# Mutating a nanobody against ribosomal protein uS11

Our target is the bacterial small ribosomal subunit protein uS11.

Target sequence: MARPQRTRRDRRTARKEKKNVPTGQVHIHASFNNTIVTITDLQGNTLCWASSGSAGFKGSRKSTPFAGQLAAQSAAQTARADFNMREVDVFVKGPGPGRESSVRSVQAAGLIVRSITDITPLPHNGCRPPKKRRV

Starting nanobody, numbered sequentially along the chain: EVQLVESGGGLVQPGGSLRLSCAASGRTFSINSMGWFRQAPGQEREFVALIVLEDGDTDYSDSAKGRFTISRDNAKNTVYLQMNSLKPEDTGVYFCAAEVLLGRLSNYWGQGTQVTVSS

The two are predicted to dock like this:
């Protein structure tokens, strides 16, 4: 009793872009040792990410502004290529050396930056009672 | 071509501990970093922890910091997530993820392992 052999054509079909996320978020975590760039949709679901280590730098070189630029560029390019992303809100956290350059790299990679929010811990809201007029 | 297989999920009481493992196979020499993401029922997949394999540097979400520890064993191509002081809100499917640079940047995901924190 022979069973018909099924055709395996579905393996040779190129996978179509199954997700179209034209607007999303870029989360840049710029620590002293690393820059980690995460691309999400507006609901916060992670789509792709890159670290300064993935840019091919090792040791102290991965903590440079240039390594952070390449991490941001890589993640942003993937977001554009794989998810058709066009616009982002950017969130930056941390004082690391790749902080400013990473933000610029997102723009340079062709994503339209709608907003940039620095979420590095800061003194709370502006309605604070000034203590010694130091801040 | 990287495959990731998670293990170590299960049912645990609040305040308990669990250790997740993620074994990588395939072209593991090109993995630059690995991490953990989780998805609670009815919610989006969210970042939990990341480790850079070359130097062991880590990053954590706010909800994980102080309670979870990511670590690695490069000889076994495996990363671990030690989860302590577990809470019901930690319930979800935990996915291992890898950042691969092989000519281009690619991300790979495992199948997920269920973690349930319940009395």
């Amino acid at each position: 009793m022979a069973r018909p052999q099924r055709t395996r054509r579905d393996r040779r079909t190129a996978r179509k872009e199954k997700k179209n996320v034209p607007t999303g978020q870029v989360h840049i975590h710029a620590s002293f040792n690393n820059t980690i760039v995460t691309i999400t949709d507006l609901q916060g679901n992670t789509l792709c990410w890159a670290s300064s280590g993935s840019a091919g730098f090792k040791g102290s070189r991965k903590s440079t502004p240039f390594a952070g630029q390449l991490a941001a560029q890589s993640a942003a390019q993937t977001a554009r290529a794989d998810f058709n992303m066009r616009e982002v809100d950017v969130f930056v956290k941390g004082p690391g050396p790749g902080r400013e350059s990473s933000v610029r790299s997102v723009q340079a990679a062709g994503l339209i930056v709608r907003s940039i929010t620095d979420i590095t811990p800061l003194p709370h809201n502006g309605c604070r009672p000034p203590k010694k007029r130091r801040v | 071509e990287v495959q990731l297989v998670e293990s170590g999920g299960g049912l645990v009481q609040p305040g308990g501990s669990l250790r997740l493992s993620c074994a990588a196979s395939g072209r593991t020499f090109s993995i630059n970093s690995m991490g953990w993401f989780r998805q609670a029922p009815g919610q989006e997949r969210e970042f939990v922890a990341l480790i850079v394999l070359e130097d062991g540097d880590t990053d954590y979400s706010d909800s994980a910091k102080g309670r979870f520890t990511i670590s690695r064993d490069n000889a076994k191509n495996t990363v671990y997530l030690q989860m302590n002081s577990l809470k019901p809100e930690d319930t979800g499917v935990y996915f291992c993820a890898a950042e691969v640079l092989l000519g281009r940047l690619s991300n790979y995901w495992g199948q997920g392992t269920q973690v349930t924190v319940s009395s």

All structures and binding effects here are predictions from computer-modelled interfaces, with nothing measured.

## 1. Glu54Ser + Leu101Lys

We begin with the binder's Glu54, in CDR2, which has no steady partner, and Leu101, in CDR3, which rests against target Ser54. Together these mutations are predicted to strengthen binding, so this design becomes our incumbent, the best so far.

Lys101 hydrogen-bonds to target Ser74, while the new serine finds no lasting contact. Lysine may suit this polar patch, but this design cannot separate the two mutations.

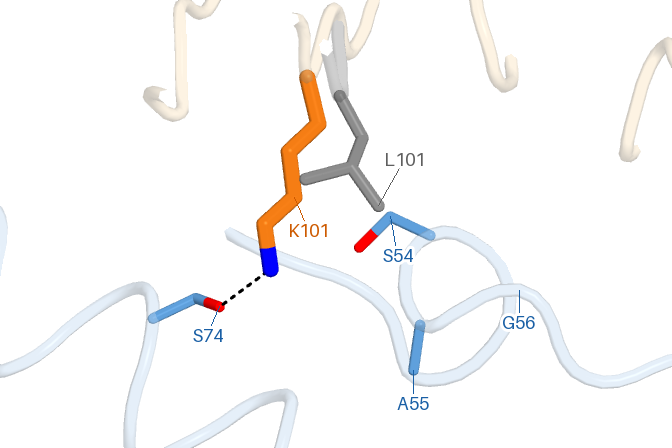
Leu101Lys, with the old side chain gray, the new one orange, and target Ser54, Ala55, Gly56 and Ser74 blue. These views use one predicted model apiece and draw its polar contacts as dashes; the text goes by what most predictions agree on, which may be fewer bonds.

## 2. Gly35Ala

Over in CDR1, Gly35 makes no consistent contact with the target. With alanine, predicted affinity rises, and we keep the mutation. The added methyl group meets target Trp49, probably filling a small gap beside the ring.

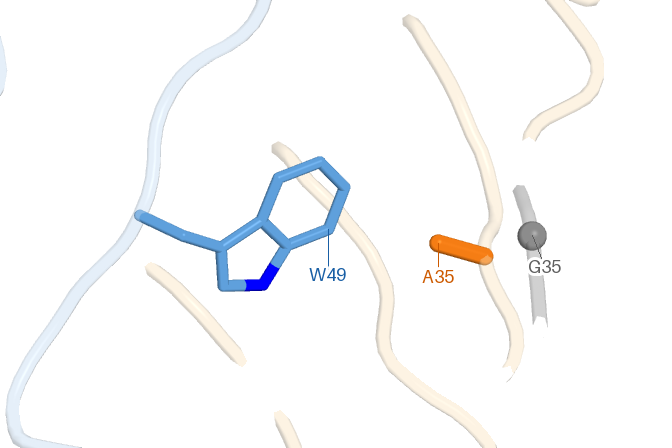
Gly35Ala beside target Trp49.

## 3. Leu53Ile

Leu53, in CDR2, also lacks a steady partner. Predicted affinity is essentially unchanged, and the incumbent stays. Isoleucine does not engage the target either, so moving the side chain's branch presumably matters little.

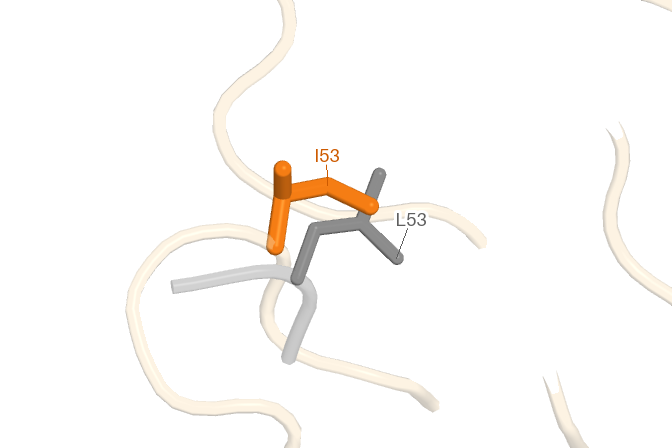
Leu53Ile, with no target residue near enough to draw.

## 4. Asp59Arg

Now consider Asp59 in CDR2, which hydrogen-bonds to target Ser31 and lies against target Asn34. Arginine is expected to reduce affinity sharply.

It keeps the Asn34 contact but loses the hydrogen bond. A short hydrogen-bond acceptor likely fits here better than a long, positively charged donor.

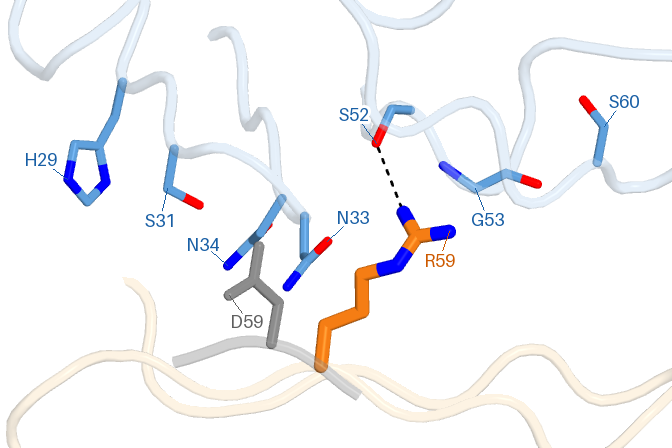
Asp59Arg near target His29, Ser31 and Asn34.

## 5. Leu50Gln

Leu50, in CDR2, nestles among target Asn34, Ile36, Trp49 and Ser51. The glutamine design is far less likely to bind, by the model.

Glutamine still touches Trp49 and hydrogen-bonds to Ser51, but it loses Asn34 and Ile36. The nanobody also shifts, rearranging its CDR2 salt bridges. Apparently the new polar bond cannot replace leucine's hydrophobic packing.

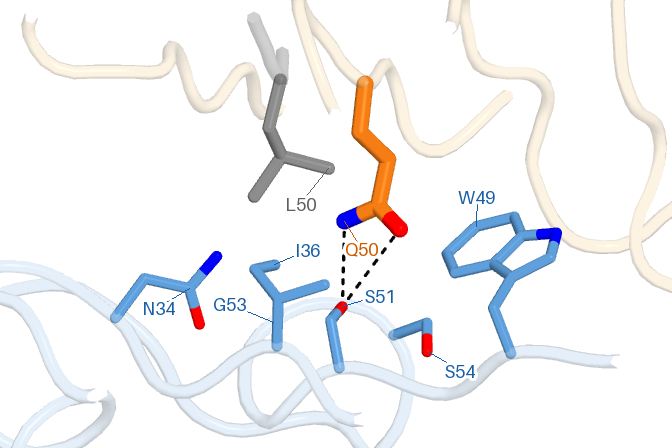
Leu50Gln among target Asn34, Ile36, Trp49 and Ser51.

## 6. Asp55Ser

In the same binder loop, Asp55 forms a salt bridge with target Lys62. Predicted affinity falls with serine. The neutral side chain holds no steady contact, which suggests that the charge pair contributes.

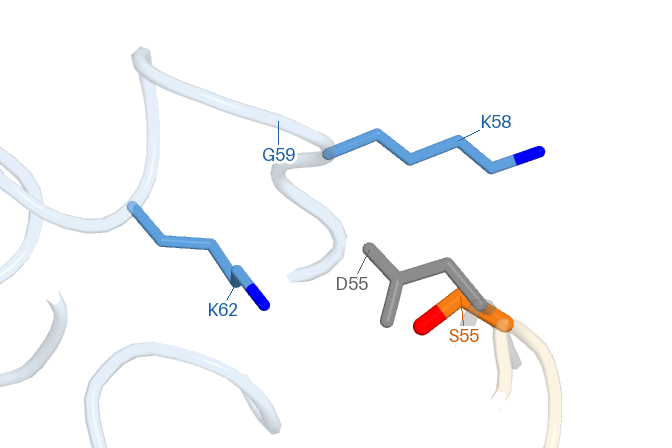
Asp55Ser near target Lys58, Gly59 and Lys62.

## 7. Gly103Pro

Let's return to CDR3, where Gly103 has no regular contact with the target. Proline is expected to enhance affinity, and it joins the incumbent.

Proline has no steady partner either, but contacts change elsewhere. Binder Asn32 and Lys101 gain hydrogen bonds to the target backbone at Gly53 and Ser51, respectively, and binder Asp59 gains one to target His29. Meanwhile, binder Glu99 loses its bond to target Ser54, and Lys101 its bond to target Ser74. Proline restricts the backbone, so it may hold the loop in a useful shape.

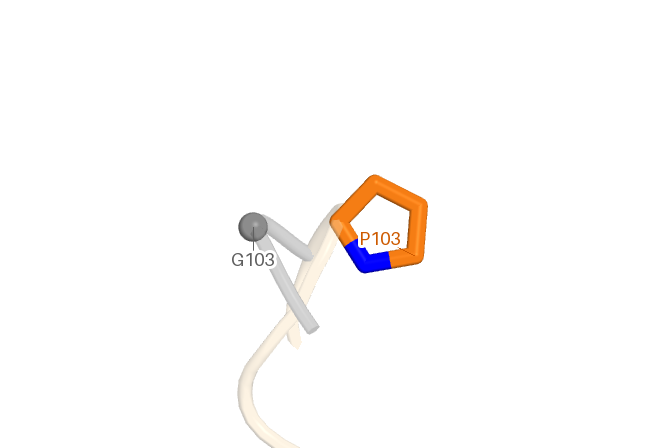
Gly103Pro, with no target residue close enough to show.

## 8. Leu50Arg

Recall that binder Leu50 touches target Asn34, Ile36, Trp49 and Ser51. Arginine is predicted to weaken binding greatly. The model cannot place this nanobody reliably, so we have no new contacts to read. Burying a long, charged side chain beside Ile36 and Trp49 is plausibly too costly.

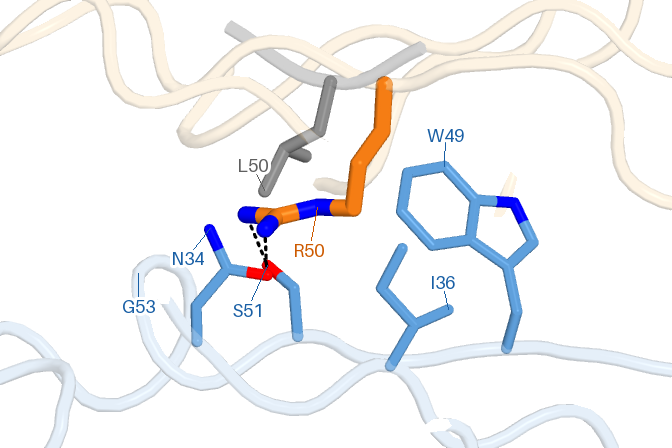
Leu50Arg with target Asn34, Ile36, Trp49 and Ser51.

## 9. Asp57Glu + Asp59Asn

Here two CDR2 aspartates change. Asp57 hydrogen-bonds to target Asn34 and pairs with target Lys62, while Asp59 hydrogen-bonds to target His29 and Ser31 and touches Asn34. The result is expected to be a weaker binder.

Glu57 merely grazes target Gly59, and Asn59 retains only Asn34. These polar contacts seem to need a particular length and charge, though we cannot tell which mutation costs more.

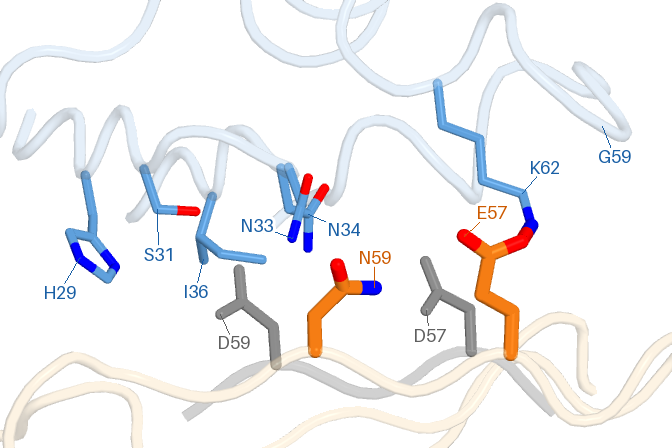
Asp57Glu + Asp59Asn near target His29, Ser31, Asn34, Gly59 and Lys62.

## 10. Ser33Phe

Ser33, in CDR1, just brushes target Trp49 and Ser51. With phenylalanine, predicted affinity falls steeply. No dependable bound arrangement emerges, so we can only infer that the ring is too bulky for this space.

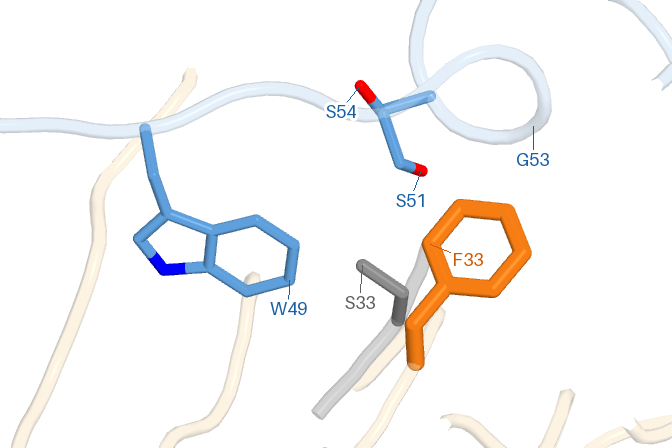
Ser33Phe beside target Trp49, Ser51, Gly53 and Ser54.

## 11. Leu105Val

In CDR3, Leu105 leans on target Ala50 and Thr78. Valine makes the design less likely to bind, by the model.

It touches target Ala50 and Ser74, and its backbone hydrogen-bonds to Thr78. Elsewhere, the binder gains contacts with target Ser54, but its Lys101 loses the bond to the target's Ser51 backbone. Leucine's longer reach may matter, although these mixed changes offer no clear explanation.

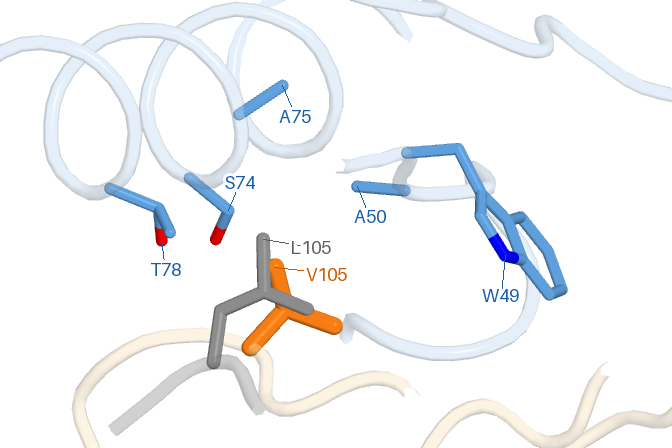
Leu105Val near target Ala50, Ser74 and Thr78.

## 12. Ala35Val + Lys101Gly

Binder Ala35 sits against target Trp49, while binder Lys101 bonds to the backbone of target Ser51 and touches target Ser54. This pair of mutations is expected to reduce affinity greatly.

Val35 still meets Trp49, but Gly101 has no steady contact, and binder Leu50 loses touch with Trp49 and Ser51. Valine may crowd that leucine, glycine may loosen CDR3, or both.

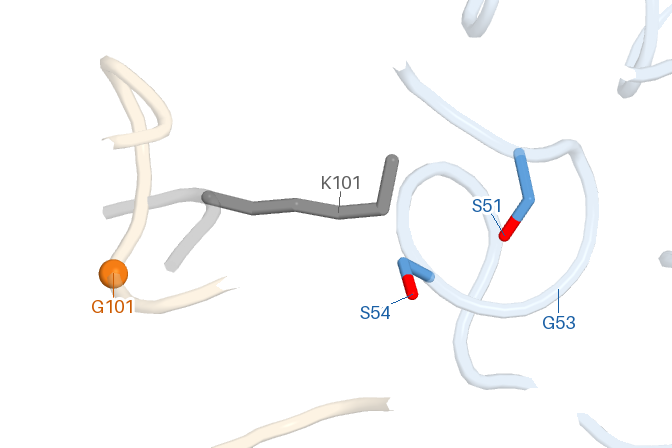
Lys101Gly with target Ser51, Gly53 and Ser54.

## 13. Lys101Leu

What if we restore the starting leucine, replacing only binder Lys101, the partner of target Ser51 and Ser54? This design is expected to be a much weaker binder.

Leucine still touches that Ser54, but its side chain cannot hydrogen-bond to the Ser51 backbone. Binder Glu99 also loses its packing against Ser51. Here we have isolated lysine's value in the incumbent, and its amino group is the likely reason.

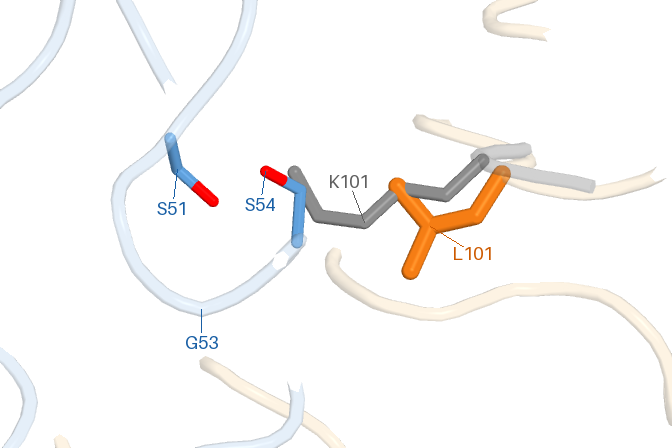
Lys101Leu with target Ser51, Gly53 and Ser54.

## 14. Asp59Gln

Back in CDR2, Asp59 bonds to target His29 and Ser31 and rests on target Asn34. Glutamine is predicted to weaken binding.

It contacts target Asn34 and Ile36 but makes neither hydrogen bond. Arginine, asparagine and glutamine have each lost the Ser31 bond, suggesting that this site favors a short carboxylate.

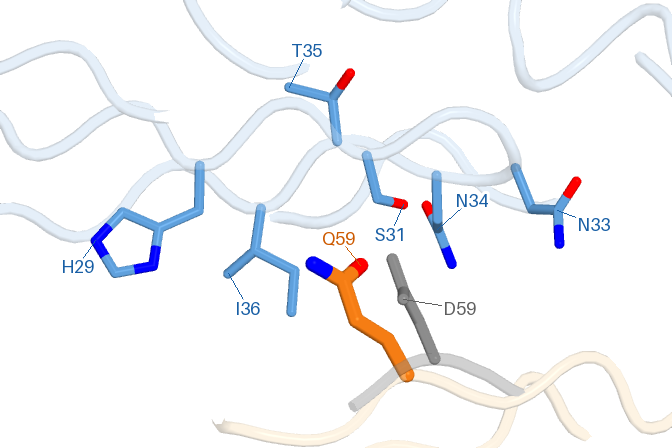
Asp59Gln near target His29, Ser31, Asn34 and Ile36.

## 15. Arg104Lys + Asn107Asp

In CDR3, Arg104 forms a salt bridge with target Asp82, and Asn107 lies against target Cys48 and Trp49, hydrogen-bonding to the latter's backbone. With both mutations, the design is far less likely to bind, by the model.

Its placement is too uncertain to give contacts. Aspartate lacks asparagine's side-chain donor, and lysine may pair differently with Asp82, but we cannot single out either mutation.

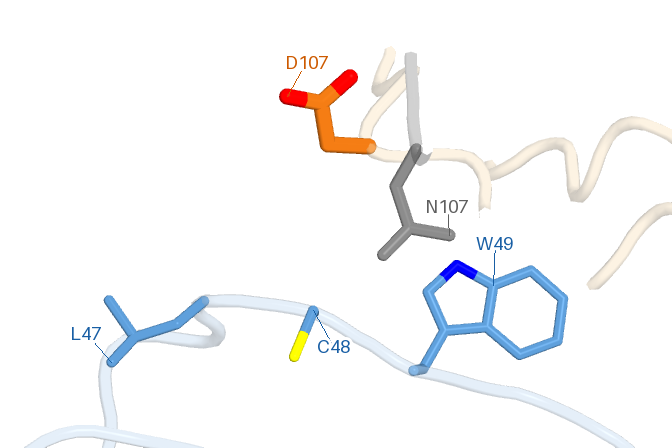
Asn107Asp beside target Leu47, Cys48 and Trp49.

## What this target wants

Our best design comes from design 7 and carries Gly35Ala + Glu54Ser + Leu101Lys + Gly103Pro. It is expected to be a much stronger binder than the start, with moderate confidence in the modelled interface.

Final sequence: EVQLVESGGGLVQPGGSLRLSCAASGRTFSINSMAWFRQAPGQEREFVALIVLSDGDTDYSDSAKGRFTISRDNAKNTVYLQMNSLKPEDTGVYFCAAEVKLPRLSNYWGQGTQVTVSS

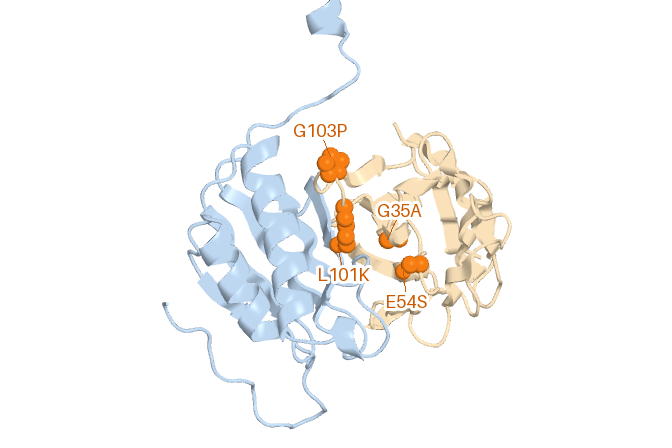
The final complex, with the target pale blue, the binder pale orange, and side chains that differ from the start as orange spheres.

So what should we take away? First, the predictions favor snug packing around target Trp49, supplied by binder Ala35, Phe37, Leu50, Ala97 and Trp109. They prefer a small methyl group at 35 and hydrophobic leucine at 50.

Second, they favor short acidic side chains in CDR2: Asp55 and Asp57 for target Lys62, and Asp59 for target His29 and Ser31.

Third, in CDR3 they favor lysine at 101 to reach the target backbone, rigid proline at 103, and leucine over valine at 105. Binder Glu99, Arg104 and Asn107 add polar links to target Ser51, Asp82 and Trp49, respectively, though none is tested alone.

Finally, the predictions argue against giving the binder a bulky ring at 33, a polar or charged side chain at 50, or a nonpolar one at 101, and against giving up its CDR2 aspartates.